The starting design is a 92-residue minibinder against the tail terminator from Rhodobacterales.

Target sequence: MADAADAVVNEVVSVAQSLGLPVEIDRPYDFDEEELPLVVVHTQDEELIDEEGMPREAWDVTWRIAPVIEVWVRADDPLTIRSTLSGHWSTLRTAIRDSNILSLVRGGSRPGLVKKKEEIEGRPGLAGFSVEIECEIERD

Starting binder sequence: GVKVNDFLVITDEDDDVDVLMYADADSSDGVKEVKLNLDITPGKDGYFYVVAEVKDEDGNITKIEEKLPPDFDVKDPDEILDLSKEIIKQAQ

Structure prediction before any mutation:
Amino acid sequence: MADAADAVVNEVVSVAQSLGLPVEIDRPYDFDEEELPLVVVHTQDEELIDEEGMPREAWDVTWRIAPVIEVWVRADDPLTIRSTLSGHWSTLRTAIRDSNILSLVRGGSRPGLVKKKEEIEGRPGLAGFSVEIECEIERD
Amino acid sequence: GVKVNDFLVITDEDDDVDVLMYADADSSDGVKEVKLNLDITPGKDGYFYVVAEVKDEDGNITKIEEKLPPDFDVKDPDEILDLSKEIIKQAQ
Repeated sequence: MADAADAVVNEVVSVAQSLGLPVEIDRPYDFDEEELPLVVVHTQDEELIDEEGMPREAWDVTWRIAPVIEVWVRADDPLTIRSTLSGHWSTLRTAIRDSNILSLVRGGSRPGLVKKKEEIEGRPGLAGFSVEIECEIERD
Repeated sequence: GVKVNDFLVITDEDDDVDVLMYADADSSDGVKEVKLNLDITPGKDGYFYVVAEVKDEDGNITKIEEKLPPDFDVKDPDEILDLSKEIIKQAQ
């Protein structure tokens, strides 16, 4: 069975693929307008939440991961940028809700938090947004 | 009571909130599994509004719509959690 963190990342990549745009994983910010539209998934480092003091056999070891989906489009036409990005966000929001992510995260009163960040303004010709999917998982 | 099993909150900068929750809820017939879908949106009058569906394990769907009080904080996950539990209780 795949590691729980890998399962979440794979599901996040599948969600990103739902846009029907090119998807790259962990790609640095080295692209330009000619490569857009582009979706980048950042898998980010895992963080152990439960500190030492529990036996290695304990089943309640909790990790936090926060994969990020970035959506980048050409900013050629300021009249259409907002509607284009809004359309992509609407598609991603639905895909996240319909995804298998919730079955992979630690349950209880702590939610899986999905936060869309405001438009990313890097330079002329590029526009985009990011979505951080913060999850707590239990690992073997 | 309401025991939350799984809980997902989706937010954006426009203060739209989507909630997906799976829970066990007390009813007259014992404990039942329920699924909550809840949307919070800002209205033109400056208040937030809820549209929610609670589906139980028998397939019964209860729809709840309400206007939230003016001091409800849509950015506070604990208030969203408490609201979600109350809506599940109302549906029972």

The binder's first strand pairs with a target strand through backbone hydrogen bonds to G112, V114 and K116. Its side chains reach the target's helical residues W89, I96 and L102, while acidic residues on neighbouring binder strands meet target R93 and R97. All structures and outcomes here come from computation, not experiment. Each design is made from the current lead, the best so far.

Problem: Binder F7 rests against target P111 and pairs with G112, while binder N37 grazes target R97. Does the F7A/N37E variant show enhanced predicted affinity over the start?

Solution: Yes, enhanced, and it becomes the current lead. A7 keeps both contacts, suggesting the ring is dispensable. E37 finds no steady partner, but binder D12 gains a salt bridge to target K116. Neither substitution can be credited alone.

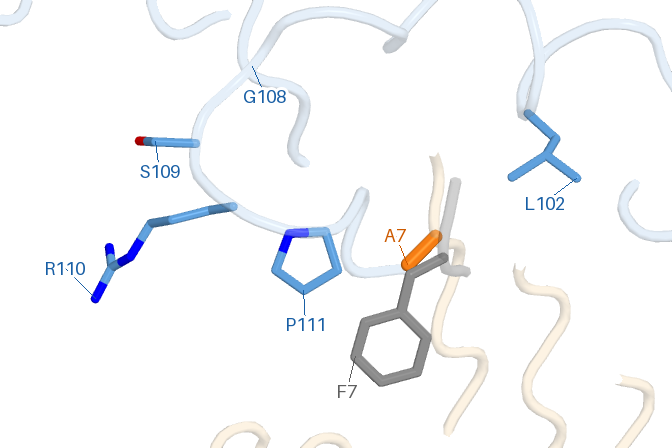
F7A near target P111, with the old side chain gray, the new one orange and target residues blue. In every panel, a dashed line is a polar contact in that particular model; the text follows the consensus of the predictions, so the two can differ.

Problem: Binder D16 forms a salt bridge with target R93. True or false: the D16N variant is predicted to bind less tightly than the current lead.

Solution: True, far less tightly, and no reliable pose emerges. In this setting, the charge facing R93 may be needed.

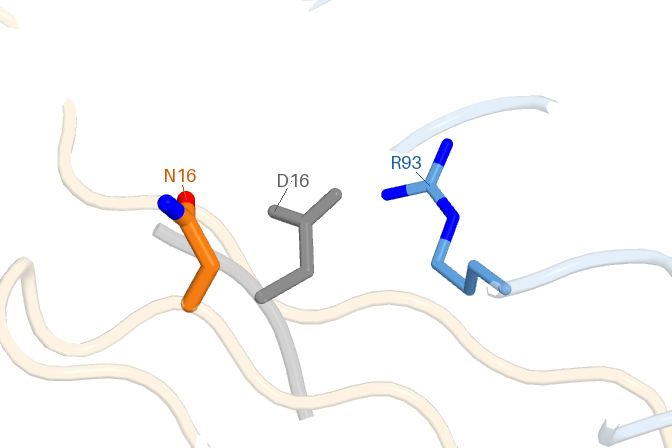
D16N beside target R93.

Problem: Binder A7 contacts target P111 and G112, and binder L8 nestles against I101, G112 and V114. Is predicted binding lower or higher after A7S and L8F?

Solution: Much lower, with no dependable placement. A rigid ring may fit the leucine's space poorly, though serine could also contribute.

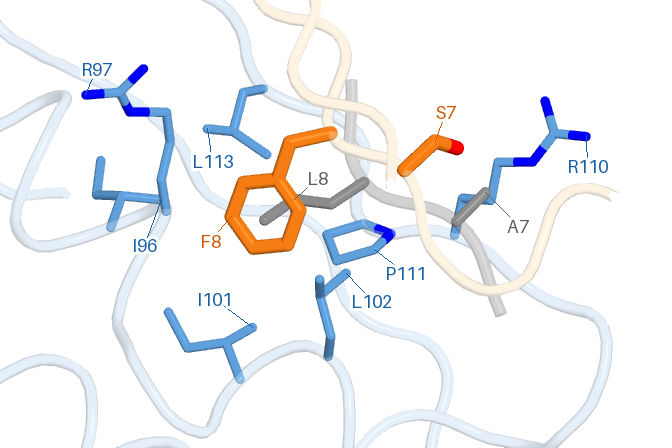
A7S and L8F near target I96, I101, L102 and P111.

Problem: Binder L8 touches target I101, G112 and V114, while binder E13 hydrogen-bonds to the backbone of target E118 despite their like charges. Do L8M and E13K render the binder less effective in the prediction?

Solution: Yes, far less effective. The pose is uncertain, so contacts cannot show whether the altered shape or the reversed charge is responsible.

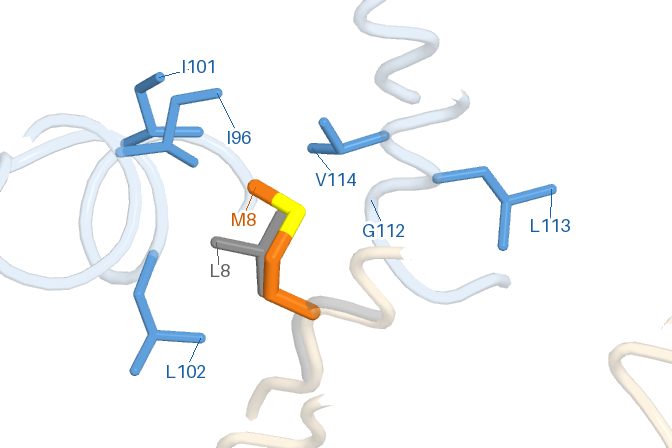
L8M, overlaid on the earlier pose, near target I101, G112 and V114.

Problem: Binder I10 lies against target W89, R93, I96 and V114. Identify the impact of I10V on predicted binding strength.

Solution: It decreases sharply. Valine, one carbon smaller, retains W89 and V114 but loses R93 and I96, and the bridge from binder D12 to target K116 disappears. Isoleucine's extra reach probably fills this hydrophobic patch.

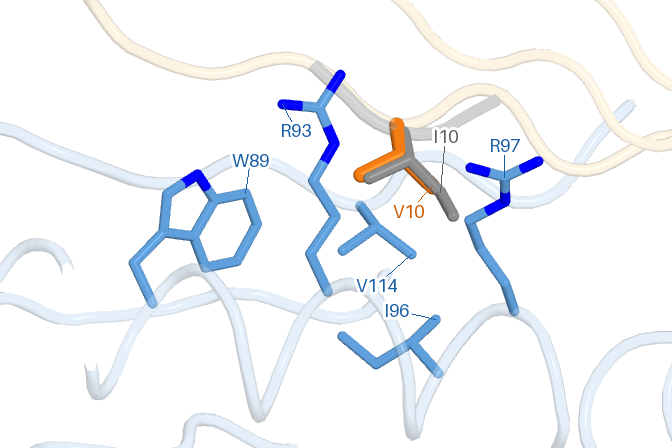
I10V among target W89, R93, I96 and V114.

Problem: L8H places histidine where binder leucine meets target I101, G112 and V114. Is this variant expected to bind worse than the current lead?

Solution: Yes, much worse, and it cannot be placed with confidence. A polar ring likely suits these aliphatic neighbours poorly.

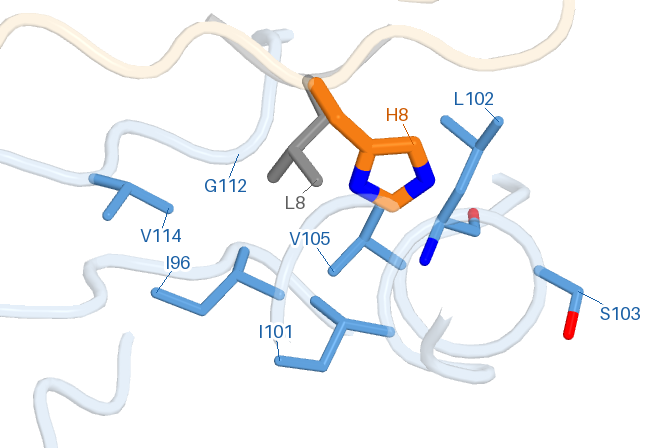
L8H, overlaid on the earlier pose, near target I101, L102 and V114.

Problem: Binder D39 pairs its charge with target R97. Does the D39G variant show enhanced predicted affinity?

Solution: No, diminished. The bridge vanishes, the pose shifts, and binder A7 loses its backbone bond to target G112. Lost attraction and a more flexible strand are both plausible causes.

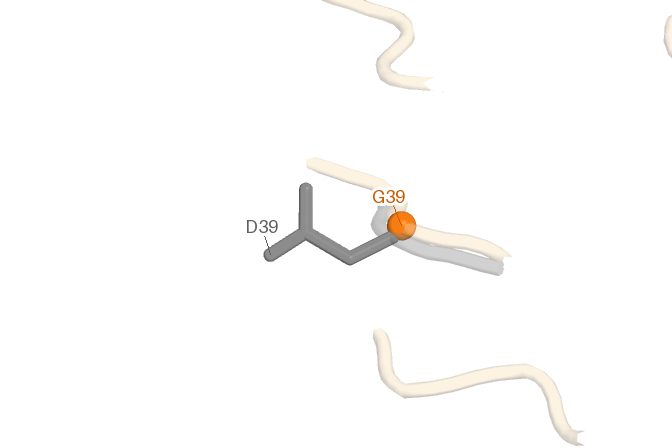
D39G, with the old binder overlaid on the new pose and no target residue close enough to draw.

Problem: Binder Y22 leans on target L102. True or false: the Y22V variant is predicted to bind less tightly than the current lead.

Solution: False; it is predicted to bind more tightly and takes the lead. V22 only brushes L102, but binder L20 now reaches it. Binder D12 switches its salt bridge from target K116 to R93, and binder E13 picks up K116. The smaller side chain may let its neighbours settle closer.

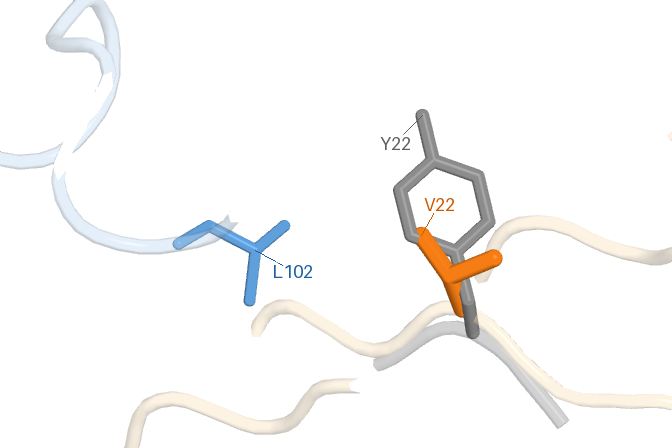
Y22V beside target L102.

Problem: Binder D6 touches target L102, and binder I10 contacts W89, I96 and V114. Is predicted binding lower or higher after D6A and I10V?

Solution: Far lower, without a trustworthy pose. I10V was already harmful alone and is the likely cause; the role of D6A is unresolved.

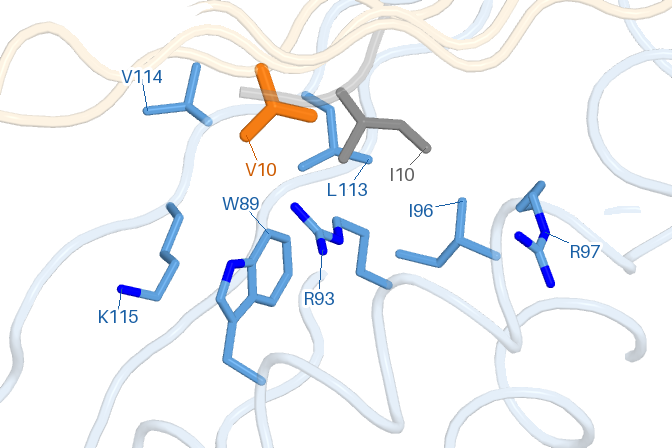
I10V near target W89, I96 and V114.

Problem: Binder D26, on the second strand, has no lasting target contact. Is D26T expected to render the binder less effective?

Solution: Yes, less effective. T26 also lacks a partner, and binder V9 gains contact with target L113. The contacts do not explain the decline.

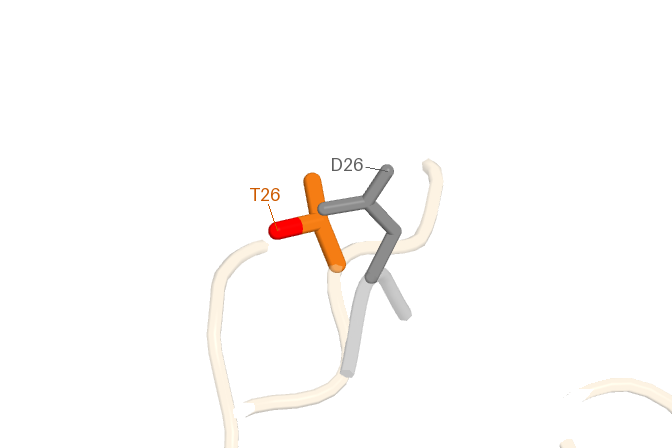
D26T, with no target residue near enough to show.

Problem: In the current lead, binder L20 rests on target R97 and L102, and binder E37 bridges to R97. Identify the impact of L20K and E37F on predicted binding strength.

Solution: It falls steeply. K20 keeps L102 and hydrogen-bonds to the R97 backbone, while F37 has no steady contact. Adding a positive charge and removing a negative one beside arginine could both hurt.

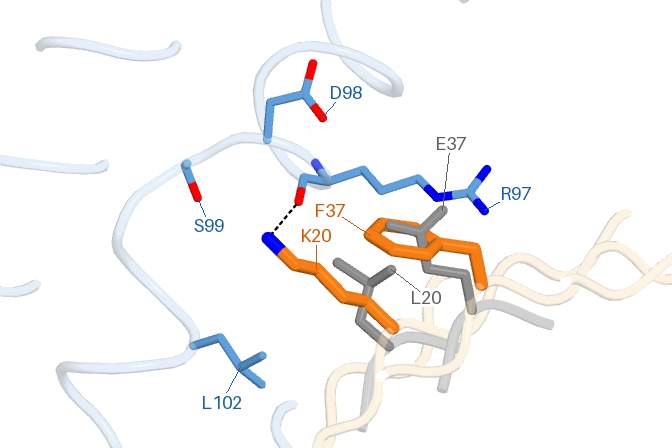
L20K and E37F near target R97 and L102.

Problem: Binder D6 touches target L102, and binder D18 bridges to R93 and R97. Is the D6M/D18E variant predicted to bind worse than the current lead?

Solution: Yes, far worse. M6 contacts R97 and L102. E18 keeps R93 but trades R97 for target W89, while binder D12 loses W89 and binder I10 loses I96. The longer acid may disturb this patch, though its effect is not isolated.

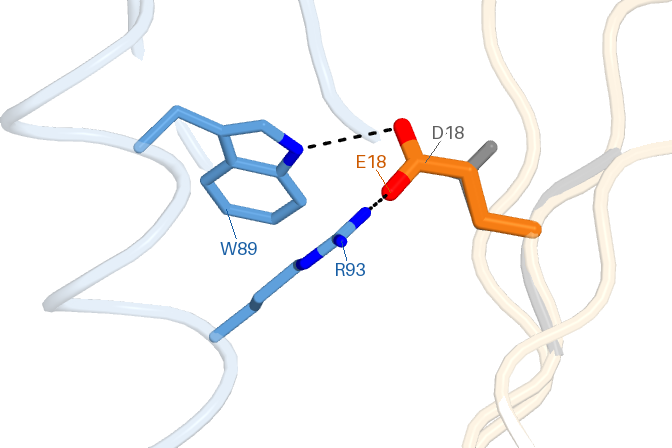
D18E near target W89 and R93, with the old binder overlaid on the new pose.

Problem: Binder V9 touches target P111 and pairs with G112 and V114; binder I10 meets W89, I96 and V114. Does the V9R/I10E variant show enhanced predicted affinity?

Solution: No, greatly diminished, and no convincing pose is found. Burying charges in the hydrophobic middle of the interface is probably costly.

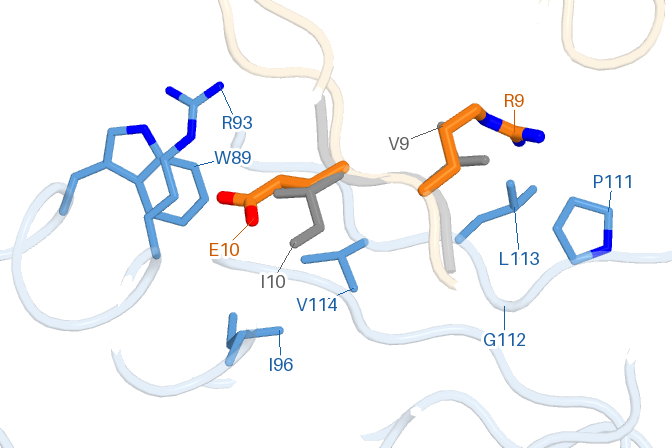
V9R and I10E, overlaid on the earlier pose, near target W89, I96, P111 and V114.

Problem: Binder D16 and V22 now only skim target R93 and L102, respectively. True or false: the D16L/V22F variant is predicted to bind less tightly.

Solution: True, by a wide margin, and its placement is uncertain. Restoring a ring at position 22 may undo the benefit of valine, but D16L could share the blame.

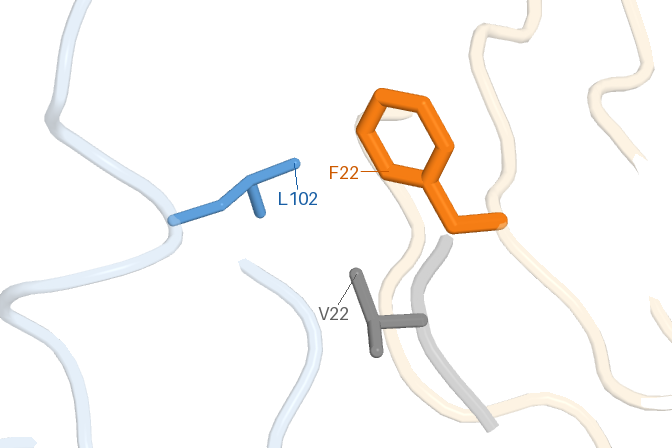
V22F beside target L102.

Problem: Binder D6 lies against target L102, while binder D16 hardly reaches R93. Is predicted binding lower or higher after D6N and D16N?

Solution: Higher, and both substitutions carry forward. N6 adds a hydrogen bond to the L102 backbone, plausibly because its amide can donate one. N16 has no steady partner, and binder D12 loses its polar links to target W89 and R93. D16N was harmful earlier, but here it has no salt bridge to lose, which may explain the difference.

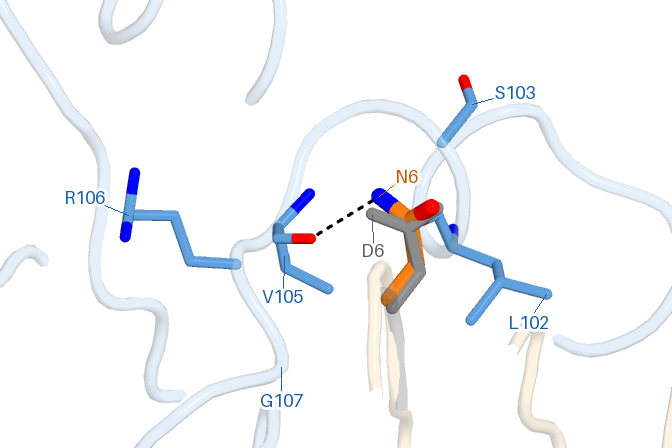
D6N near target L102, S103 and V105.

Problem: Binder E13 bridges to target K116 beside E118, and binder D18 bridges to R93 and R97. Are E13R and D18N expected to render the binder less effective?

Solution: Yes, much less effective. R13 touches only E118, N18 merely hydrogen-bonds to R97, and binder D39 loses its R97 bridge too. The combined loss of charge pairing is the likely reason.

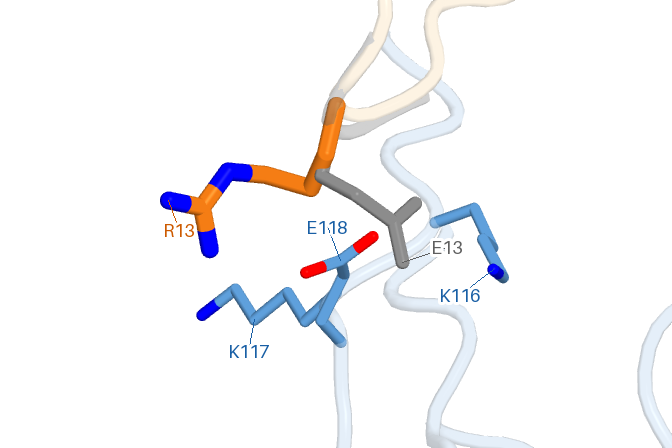
E13R near target K116 and E118.

Problem: Binder L8 sits against target I101, G112 and V114, and binder E37 bridges to R97. Identify the impact of L8P and E37N on predicted binding strength.

Solution: It drops greatly, leaving no reliable pose. Proline lacks a backbone NH and probably distorts the pairing strand; losing the acid may add to the cost.

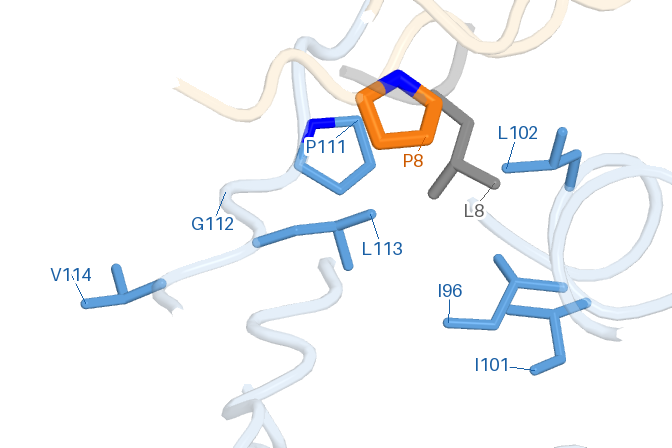
L8P near target I101, G112 and V114.

Problem: D18L replaces the binder acid that bridges to target R93 and R97. Is this variant predicted to bind worse than the current lead?

Solution: No, it is about equivalent, and the lead is unchanged. L18 lies against both arginines, while binder D39 moves its bridge from R97 to R93. Nonpolar contact may offset the lost charge.

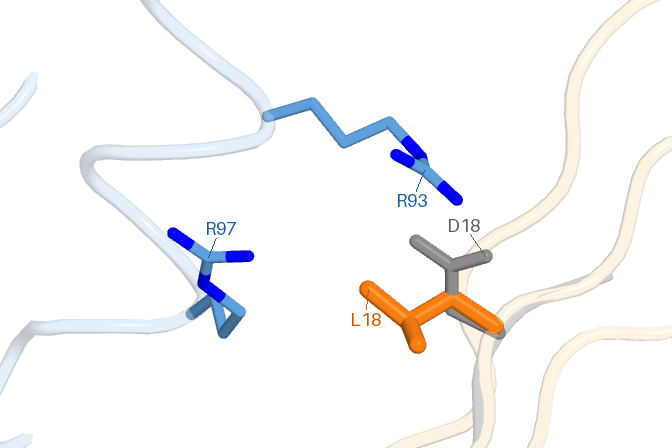
D18L beside target R93 and R97.

Problem: Binder I10 fits against target W89, I96 and V114. Does the I10R variant show enhanced predicted affinity?

Solution: No, it is strongly diminished. R10 keeps W89 and V114 but loses I96, the pose shifts, and binder T11 loses its hydrogen bonds to V114. The long, charged side chain seems incompatible with close strand pairing here.

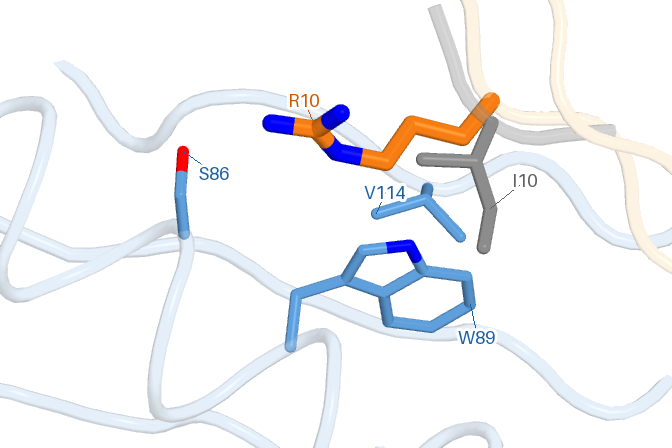
I10R near target S86, W89 and V114, with the old binder overlaid on the new pose.

The best design overall carries D6N, F7A, D16N, Y22V and N37E. It is predicted to bind far better than the start, with a confidently modelled interface.

Final binder sequence: GVKVNNALVITDEDDNVDVLMVADADSSDGVKEVKLELDITPGKDGYFYVVAEVKDEDGNITKIEEKLPPDFDVKDPDEILDLSKEIIKQAQ

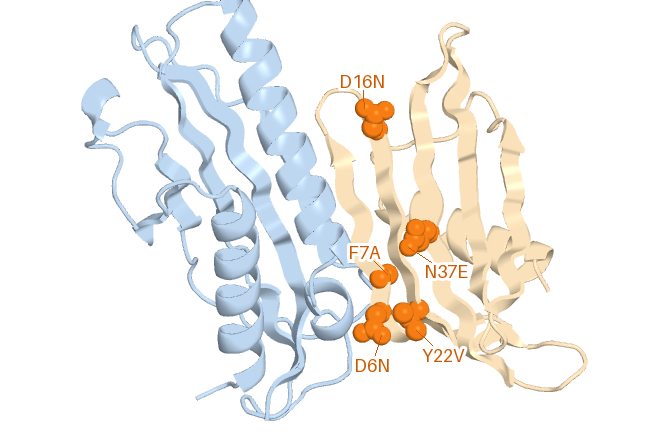
The final complex, with the target pale blue, the binder pale orange and side chains that differ from the start as orange spheres.

Against this target, the predictions favor a binder strand whose positions 7, 9 and 11 pair with the backbone of target G112, V114 and K116. Aliphatic side chains anchor it: leucine at 8 against target I101, and isoleucine at 10 against W89, I96 and V114. Alanine suffices at 7. Around target L102, the favored arrangement has binder leucine at 20, valine rather than a ring at 22, and probably asparagine at 6.

Acids at binder positions 13, 18, 37 and 39 complement target K116, R93 and R97, although leucine serves about equally at 18. The predictions argue against rings or proline at 8, a shorter or charged residue at 10, glycine at 39 and, less certainly, positive charges facing the target's basic residues.